What a minibinder needs to hold this face of Mini-circle protein

The target here is Mini-circle protein from Streptomyces, and the sequence below may be just one of its domains. The site is awkward because it mixes opposites. Tyr88, Trp67, Trp131 and Trp139 offer broad aromatic surface, with Leu51, Leu83, Leu85 and Pro130 adding greasy patches. Threaded among them are acids (Glu50, Asp84, Glu86) and bases (Arg89, Arg128, Arg150). A binder has to cover the first group without mismatching the second. Both the structures and the outcomes below are computed, from a model's own scoring of the interface; nothing was measured.

Target: MVTSPENRGSRLSGERGELLHALAEQRELLLIPVRGITDAQAAQRTTVSELTLGGIVKHLARGERVWAQIMLKGDGELPDGMLDLEQYRMTDGDTLAGLLEEYAAGARATEEAVAALPGLDRSVPLPRTPWSPPETVHWSARRILLHLIRETAQHAGHADIVREALDGANSTAQR

The starting binder is a 66-residue, mostly helical minibinder. Each variant below was built on the best design so far, which changes only when I say so.

Starting binder: MSFIERLKKMSPKERIEFLRELLELLAEGEEEELKKILTPEQLEEFKDKVRIFAAYKPDPYYKFFK

Modelled complex:
Amino acid sequence: MVTSPENRGSRLSGERGELLHALAEQRELLLIPVRGITDAQAAQRTTVSELTLGGIVKHLARGERVWAQIMLKGDGELPDGMLDLEQYRMTDGDTLAGLLEEYAAGARATEEAVAALPGLDRSVPLPRTPWSPPETVHWSARRILLHLIRETAQHAGHADIVREALDGANSTAQR
Amino acid sequence: MSFIERLKKMSPKERIEFLRELLELLAEGEEEELKKILTPEQLEEFKDKVRIFAAYKPDPYYKFFK
Repeated sequence: MVTSPENRGSRLSGERGELLHALAEQRELLLIPVRGITDAQAAQRTTVSELTLGGIVKHLARGERVWAQIMLKGDGELPDGMLDLEQYRMTDGDTLAGLLEEYAAGARATEEAVAALPGLDRSVPLPRTPWSPPETVHWSARRILLHLIRETAQHAGHADIVREALDGANSTAQR
Repeated sequence: MSFIERLKKMSPKERIEFLRELLELLAEGEEEELKKILTPEQLEEFKDKVRIFAAYKPDPYYKFFK
């Protein structure tokens, strides 16, 4: 039987390492369809959907930072910017390069938060939002990581289609 | 005052309750109640922000977009 080696020399092995690796893979796939476009192209609707390449990056960048804070602090307090209704579209002052920098910083925050946890079973209260149910919801750090993986993978797939509709670029061929 | 500017003047707790009320009214089709709370320009902006947000479909524990 072949057993998997420790992940890339990280002190995060086992389940944490596998989940962080899966998330990192989805981030890499997301970055392909946004390669080589202008800020105007990133802000453009290219399909019947309201999704844009820049909006997707902005949303995922905010999600990385927000969920890392939720998991690490564990106090149920609302992270700055979580309720920002402008996080779904590029607005004045945004550039794609700046949003990608925020995304990279968010990714580092996720890695650091997971490394600082005692384990993935740690349960934290979710902050209240306009969209949450009346009762306080609790998620484990594992559930938060699965949420980030799902968000990133789903929107990477959306980004592939939005990019292809923009200029015909085939993200799968660039993998 | 734009809708976003109006929100920014509220504390986080006030924003949560305000947005929750608006989202519930919108989901129930209570257009006339929305017009009592929002100016025409604010209402248009609110609906625009919700439409964009819905394309990203929030986490499944949300109940407002059926």

1. The first variant combined phenylalanine 53 to methionine, tyrosine 56 to histidine and lysine 57 to asparagine. Placed in the starting design, the set was predicted to shift binding favorably, and it became the best design so far. Positions 53 and 56 are on helix 4, with 57 in the loop just after it. Met53 kept the packing on Tyr88 and Trp131 that Phe53 had. Tyr56 had packed on Leu51, Gly55, Ile56, His59 and Tyr88; His56 kept Leu51, His59 and Tyr88, and its backbone gained a hydrogen bond to His155. Asn57 only grazed Arg150, Glu151 and Gln154. My inference is that flexible methionine suits an aromatic patch as well as a ring does, but the gain belongs to the set.

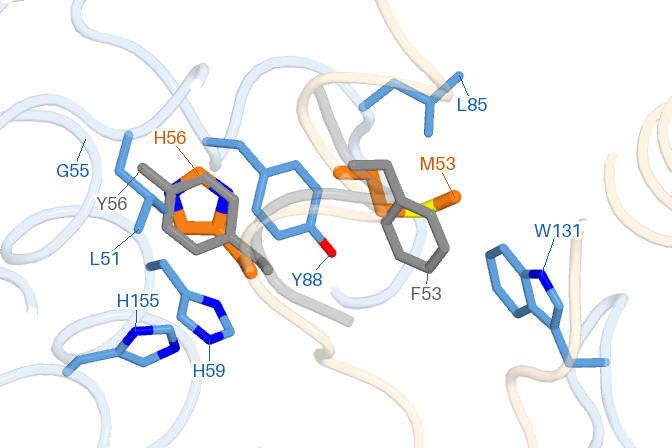
Close-up of tyrosine 56 to histidine and phenylalanine 53 to methionine, old side chains gray, new ones orange and target residues blue, including Leu51, His59, Tyr88, Trp131 and His155. These views use one predicted model apiece and draw its polar contacts as dashes; the text goes by what most predictions agree on, which may be fewer bonds.

2. Next came leucine 7 to aspartate, lysine 8 to leucine and isoleucine 52 to arginine. The model annotated this variant as strongly affinity-lowering, so it was dropped. Leu7 and Lys8 are on helix 1, where Leu7 lightly touched the target's Leu85 and Lys8 formed a salt bridge with Glu86. Ile52, on helix 4, packed on Glu50, Tyr88 and Arg89. The model could not settle on a placement for the mutant, so its new contacts can't be read. One likely contributor is lysine 8 to leucine, which removed the positive charge facing Glu86.

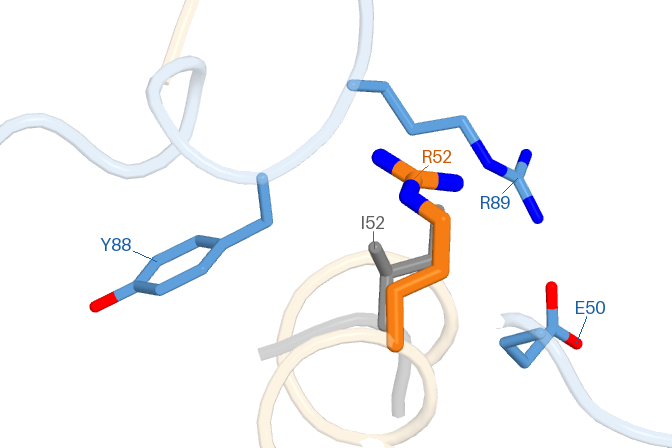
Close-up of isoleucine 52 to arginine, with the variant laid onto the earlier design's pose, near target residues Glu50, Tyr88 and Arg89.

3. This variant carried lysine 49 to arginine, alanine 55 to isoleucine, proline 58 to alanine and tyrosine 62 to phenylalanine. Against the best design so far, it was predicted to be a much poorer binder, and it was not kept. Arg49 still packed on Leu85, Ile55 on Leu51 and Phe62 on Trp131. The visible loss was in the loop: Pro58 had packed on Tyr88, while Ala58 merely brushed it. Ile16 on helix 2 also let go of Pro130. Alanine's smaller surface may explain the weaker hold on Tyr88, though these contacts seem too modest to account for so large a drop.

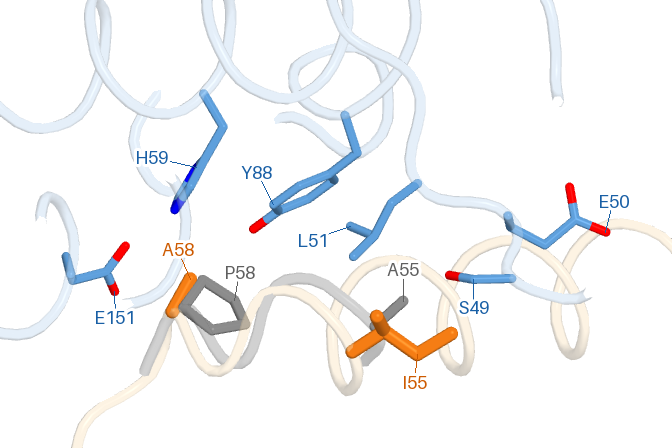
Close-up of alanine 55 to isoleucine and proline 58 to alanine, with target residues including Glu50, Leu51, His59, Tyr88 and Glu151.

4. Here the mutations were methionine 53 to phenylalanine, proline 58 to phenylalanine and tyrosine 61 to isoleucine. The binder's grip on the target was predicted to be greatly loosened, and the variant was discarded. Phe53 packed on Tyr88 and Trp131 just as Met53 had. Phe58 left Tyr88 for Gln154, His155 and His158, and its backbone hydrogen-bonded to Arg150. Tyr61, in the C-terminal loop, had packed on Leu126, Trp131, Ser132, Pro133 and Val137; Ile61 kept only Leu126 and picked up Trp139. Isoleucine has no aromatic ring, which probably left that pocket poorly covered.

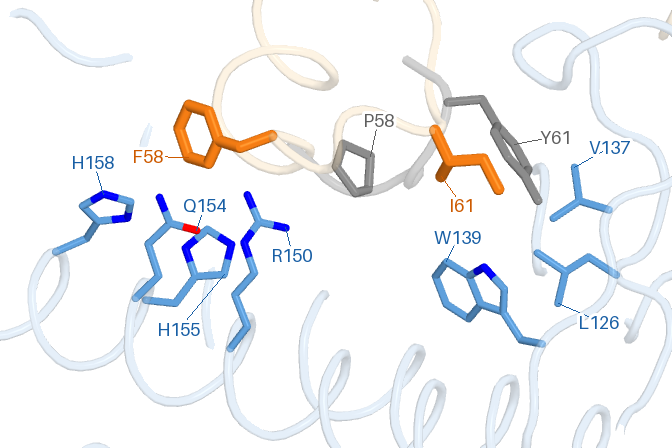
Close-up of tyrosine 61 to isoleucine and proline 58 to phenylalanine, with target residues including Leu126, Trp139, Arg150, Gln154 and His155.

5. Isoleucine 4 to methionine, isoleucine 16 to lysine and arginine 20 to glutamate were tried together. In the best design so far they were predicted to shift binding unfavorably, and they were not carried forward. On helix 1, Met4 still packed on Glu86. On helix 2, Lys16 traded Leu83 and Pro130 for Leu78. Arg20 had packed on Pro130 and hydrogen-bonded to the backbone of Thr129, Pro130 and Ser132; Glu20 barely reached Leu83 and Pro130. The likely problem at 20 is that glutamate lost both the packing and the hydrogen bonds.

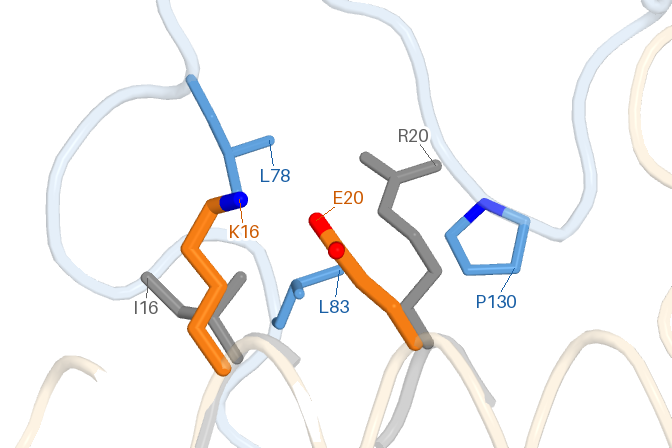
Close-up of arginine 20 to glutamate and isoleucine 16 to lysine, with the old binder laid onto the new pose, near target residues Leu78, Leu83 and Pro130.

6. This variant had leucine 19 to valine, lysine 49 to leucine and alanine 55 to arginine. It was annotated as strongly affinity-lowering by prediction, so the best design so far stood. Leu19, on helix 2, had packed on Pro130, but Val19 only skimmed Leu83, perhaps because valine is shorter. Leu49 kept its contact with Leu85. Arg55 held on to Leu51 and even added a salt bridge with Glu50. An attractive new charge pair therefore did not rescue the set, and the contacts don't fully explain why.

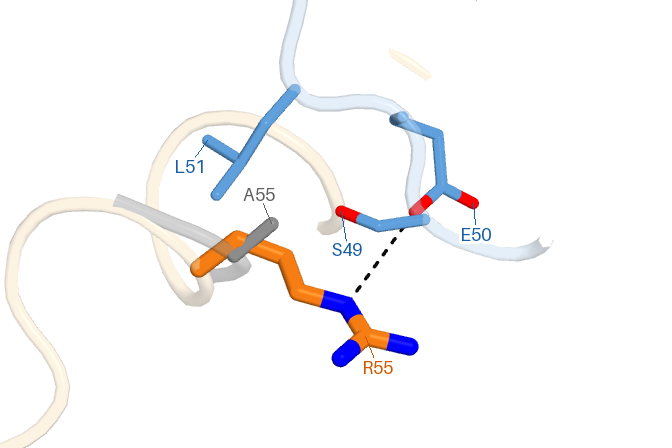
Close-up of alanine 55 to arginine, with target residues Ser49, Glu50 and Leu51.

7. Isoleucine 4 to lysine, alanine 55 to leucine and histidine 56 to valine came next. The model predicted a much poorer binder than the best design so far, and the set was rejected. Lys4 still packed on Glu86, and Leu55 moved from Leu51 to Glu50. Val56 kept His59 and Tyr88 and packed on His155, but lost Leu51 and the backbone hydrogen bond. New salt bridges, Asp48 to Arg89 and Lys49 to Glu86, did not compensate. Valine is smaller than histidine and lacks a ring, which may be why it covered less here.

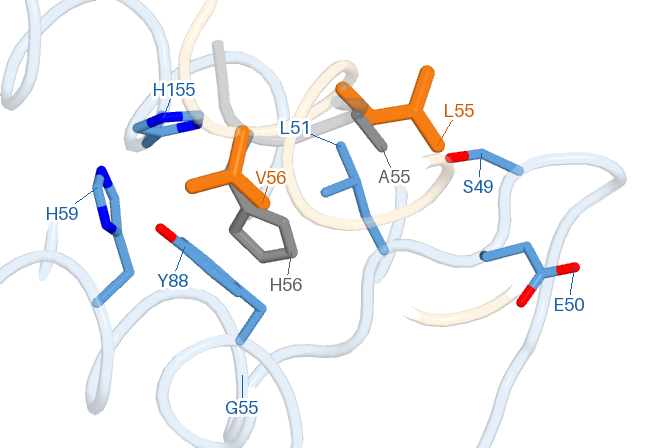
Close-up of histidine 56 to valine and alanine 55 to leucine, with target residues including Glu50, Leu51, His59, Tyr88 and His155.

8. The mutations were leucine 19 to isoleucine, leucine 23 to tyrosine, lysine 49 to alanine and alanine 55 to valine. Together they were predicted to loosen the grip on the target considerably, and none was retained. Yet Ile19 stayed on Pro130, Ala49 on Leu85 and Val55 on Leu51. Tyr23, on helix 2, kept its packing on Trp131 and gained a hydrogen bond to it. The losses were small: Ile52 came off Arg89 and Tyr61 off Ser132. The contacts simply don't explain this result.

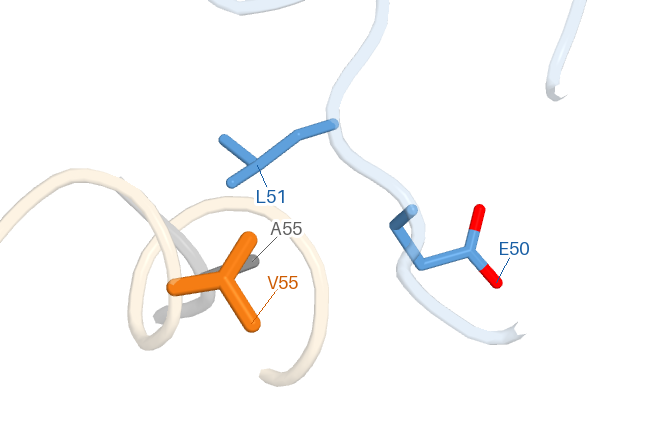
Close-up of alanine 55 to valine, with target residues Glu50 and Leu51.

9. This one combined isoleucine 16 to valine, isoleucine 52 to leucine and asparagine 57 to isoleucine. Placed in the best design so far, the set was predicted to shift binding unfavorably, and it went no further. Val16 kept Pro130 but exchanged Leu83 for Thr129. Leu52 held all three of its predecessor's partners, Glu50, Tyr88 and Arg89. Asn57 had lightly touched Arg150, Glu151 and Gln154; Ile57 touched only His59. A greasy side chain is a doubtful match for that polar corner, which may have contributed.

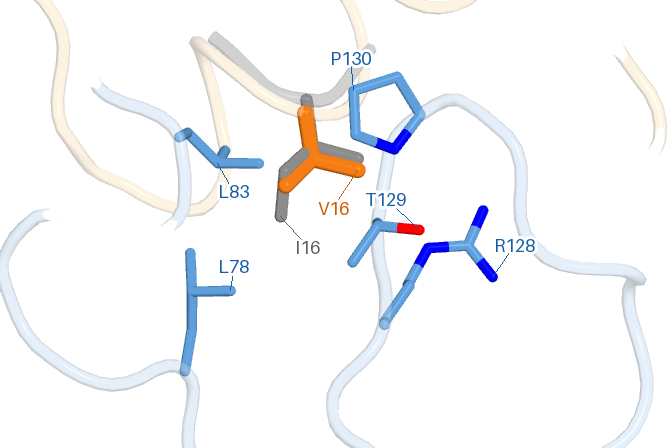
Close-up of isoleucine 16 to valine, with target residues including Leu78, Leu83, Thr129 and Pro130.

10. Four mutations were combined: lysine 8 to isoleucine, leucine 23 to valine, arginine 51 to proline and proline 60 to tyrosine. The variant was annotated as strongly affinity-lowering by the model and was not adopted. Before the change, Lys8 paired with Glu86, Leu23 packed on Trp131, Arg51 formed a salt bridge with Glu50, and Pro60 sat against Trp67 and Trp139. Afterwards the binder had no reliable placement, so no new contacts can be described. Proline tends to disrupt helices, and position 51 is within helix 4, so that mutation is a reasonable suspect.

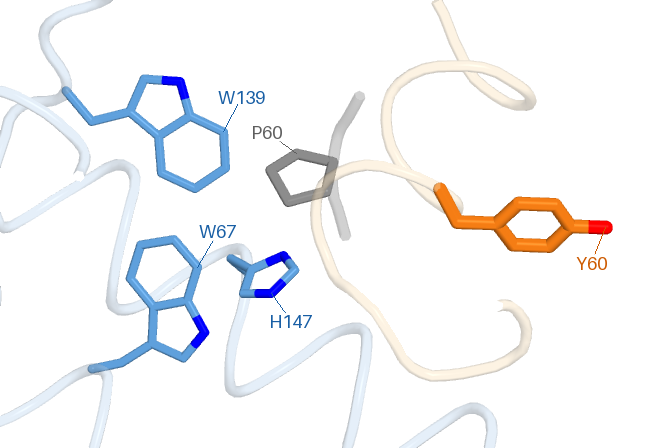
Close-up of proline 60 to tyrosine, with the variant laid onto the earlier design's pose, near target residues Trp67, Trp139 and His147.

11. Arginine 51 to histidine, isoleucine 52 to lysine, histidine 56 to tyrosine and tyrosine 61 to leucine formed the next variant. It was predicted to be a much poorer binder than the best design so far, which remained in place. The whole binder shifted. His51 lost the salt bridge with Glu50, although Lys52 made one of its own. Tyr56 packed on Glu50 and Leu51 but left His59. Leu61 gave up Trp131, Ser132, Pro133 and Val137 for Trp67 and Met82, keeping Leu126. As with isoleucine, the missing ring at 61 probably hurt.

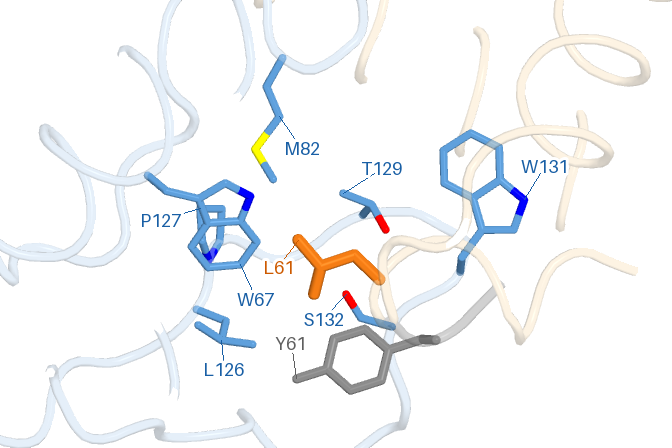
Close-up of tyrosine 61 to leucine, with target residues including Trp67, Met82, Leu126, Trp131 and Ser132.

12. Phenylalanine 3 to tyrosine, leucine 23 to glutamate and tyrosine 61 to glutamate were introduced together. The predicted effect was a greatly loosened grip, and the variant was set aside. Tyr3, on helix 1, packed on Leu85 where Phe3 had only brushed it. Glu23 barely touched Trp131, however, and Glu61 found no stable partner at all as the binder shifted. Placing negative charges against largely nonpolar surface is the likely fault, though the two glutamates can't be separated.

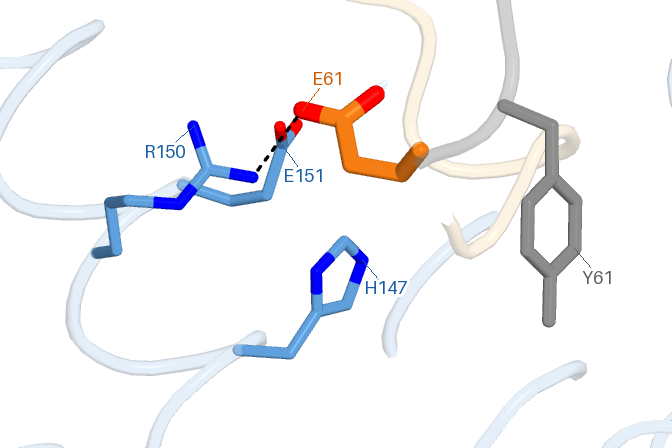
Close-up of tyrosine 61 to glutamate, with the old binder laid onto the new pose, near target residues His147, Arg150 and Glu151.

13. The set was proline 12 to valine, arginine 20 to leucine, asparagine 57 to proline and proline 58 to arginine. In the best design so far it was predicted to shift binding unfavorably, so it was left out. Val12 made the same faint touch on Leu78 as before. Leu20 kept Pro130 but not Arg20's hydrogen bonds to the target backbone. Pro57 packed on Gln154, His155 and His158. Arg58 lost Tyr88 and ended up near Arg150, and those like charges may be part of the trouble.

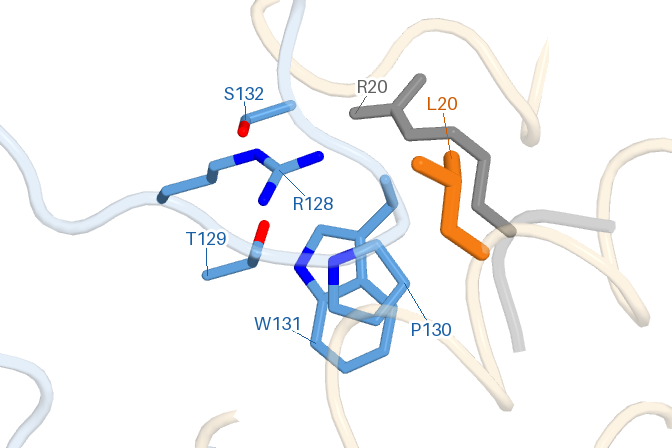
Close-up of arginine 20 to leucine, with target residues including Arg128, Thr129, Pro130 and Ser132.

14. Phenylalanine 3 to histidine, leucine 7 to alanine and methionine 53 to phenylalanine were next. The variant was annotated as strongly affinity-lowering by prediction and was abandoned. Phe3 and Leu7 had each lightly touched Leu85 from helix 1, while Met53 packed on Tyr88 and Trp131. The model gave no trustworthy placement for the mutant. Since the starting design already had phenylalanine at 53, I would look first at helix 1, where both changes reduced nonpolar surface.

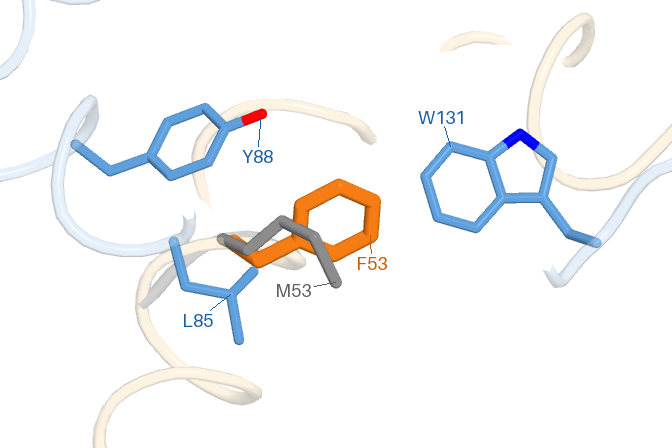
Close-up of methionine 53 to phenylalanine, with target residues Leu85, Tyr88 and Trp131.

15. This variant joined isoleucine 4 to threonine, arginine 20 to glutamine, isoleucine 52 to alanine and asparagine 57 to glutamine. It was predicted to be an essentially unchanged binder, and the best design so far was kept. Thr4 only grazed Glu86, and Ala52 held Arg89 but lost Glu50 and Tyr88. Gln20 packed on Leu83 and hydrogen-bonded to the backbone of Arg128. Gln57 still touched Glu151 and Gln154. Glutamine is polar but uncharged, so it probably kept some of arginine's hydrogen bonding without its repulsion from Arg128.

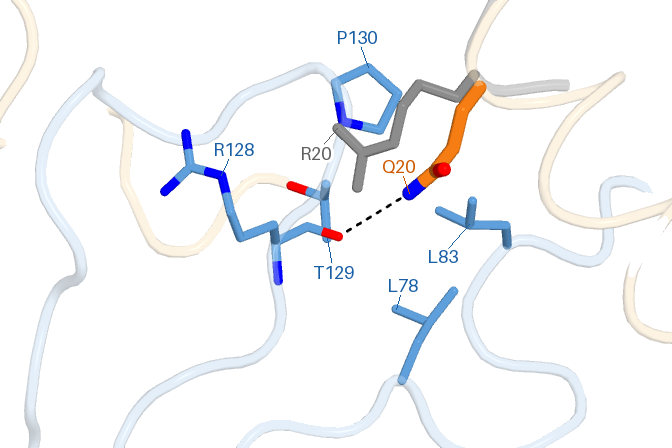
Close-up of arginine 20 to glutamine, with the old binder laid onto the new pose, near target residues Leu78, Leu83, Arg128, Thr129 and Pro130.

16. Isoleucine 16 to threonine, glutamate 24 to methionine, alanine 27 to valine and lysine 49 to aspartate were combined. The grip on the target was predicted to be tightened, and this variant became the best design so far. Thr16 touched the target only lightly. Further along helix 2, Glu24 and Ala27 had made no steady contact, but Met24 packed on Pro130 and Val27 on Trp131. Asp49 kept Leu85 and gained a salt bridge with Arg89; opposite charges there are an obvious plus. Arg15 also paired with Asp84. Which mutation mattered most is unknown.

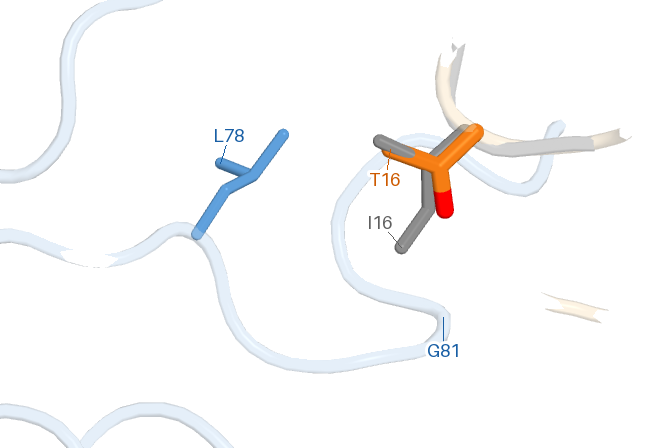
Close-up of isoleucine 16 to threonine, with the old binder laid onto the new pose, near target residues Leu78 and Gly81.

17. Aspartate 49 to glutamate, proline 60 to serine and phenylalanine 65 to methionine were placed in this new best design. They were predicted to shift binding unfavorably and were not kept. Glu49 preserved the salt bridge with Arg89 and the packing on Leu85. Ser60, in contrast, lost both Trp67 and Trp139, and Met65 lost a faint touch on Trp131. Asp59 gained a salt bridge with Arg150, but Pro58 came away from Tyr88. Serine is small and polar, so it probably could not replace proline against two tryptophans.

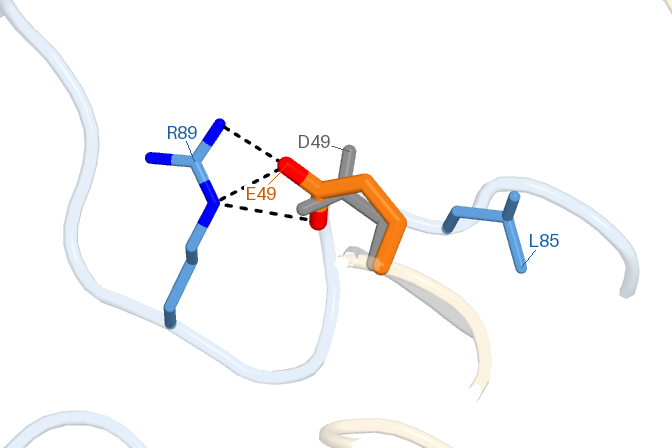
Close-up of aspartate 49 to glutamate, with target residues Leu85 and Arg89.

18. Arginine 20 to leucine, histidine 56 to phenylalanine, tyrosine 61 to phenylalanine and phenylalanine 65 to leucine made up this variant. The model annotated it as about affinity-preserving, so the best design so far was retained. Leu20 packed on Leu83, Thr129 and Pro130 in place of a hydrogen bond to the backbone of Arg128. Phe56 covered Leu51, Gly55, Ile56, His59, Tyr88 and His155, but lost the backbone hydrogen bond. Phe61 kept every partner Tyr61 had, which suggests that the ring matters more there than the hydroxyl.

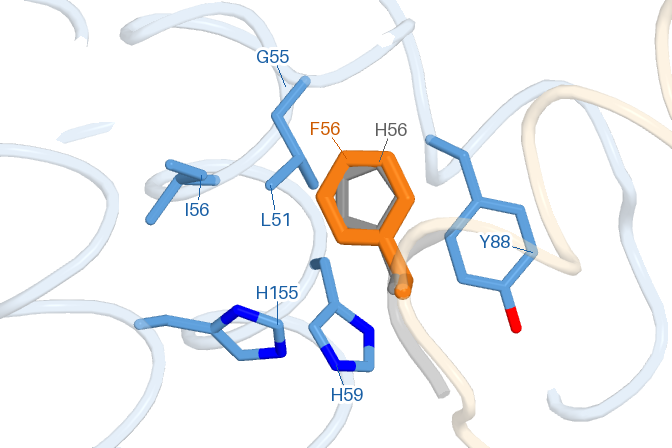
Close-up of histidine 56 to phenylalanine, with target residues Leu51, Gly55, Ile56, His59, Tyr88 and His155.

The overall best is therefore the variant from paragraph 16, which also carries the three mutations from paragraph 1. It is predicted to bind better than the starting design.

Final binder: MSFIERLKKMSPKERTEFLRELLMLLVEGEEEELKKILTPEQLEEFKDDVRIMAAHNPDPYYKFFK

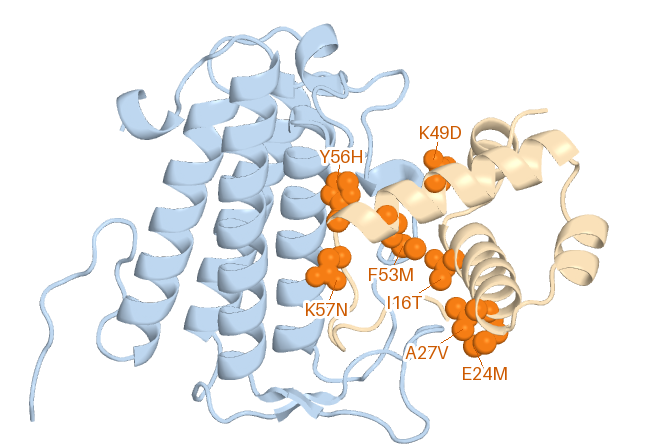
The whole final complex, target pale blue and binder pale orange, with the side chains that differ from the start shown as orange spheres.

So what does this target want from a binder? The predictions favor an aromatic ring at 61, against Leu126, Trp131 and Pro133: phenylalanine held level, while isoleucine, leucine and glutamate all came in losing sets. They favor proline at 58 and 60, packed on Tyr88 and on Trp67 and Trp139, since every set that replaced either one fared worse. Helix 2 does well with nonpolar side chains at 19, 23, 24 and 27, facing Leu83, Leu85, Pro130 and Trp131. Position 20 tolerates glutamine or leucine, but glutamate looks risky.

On helix 4, methionine at 53 suits Tyr88 and Trp131, and histidine or phenylalanine at 56 covers Leu51, His59 and Tyr88. An acid at 49 can pair with Arg89, and arginine at 51 with Glu50. Keep 55 as alanine: isoleucine, arginine, leucine and valine all appeared in sets that did much worse, though never alone. On helix 1, keep lysine 8 opposite Glu86 and leave Leu7 nonpolar. Avoid greasy residues at 57, where asparagine or glutamine did better. Nearly all these mutations were tested in groups, so treat each lesson as a lead to test singly.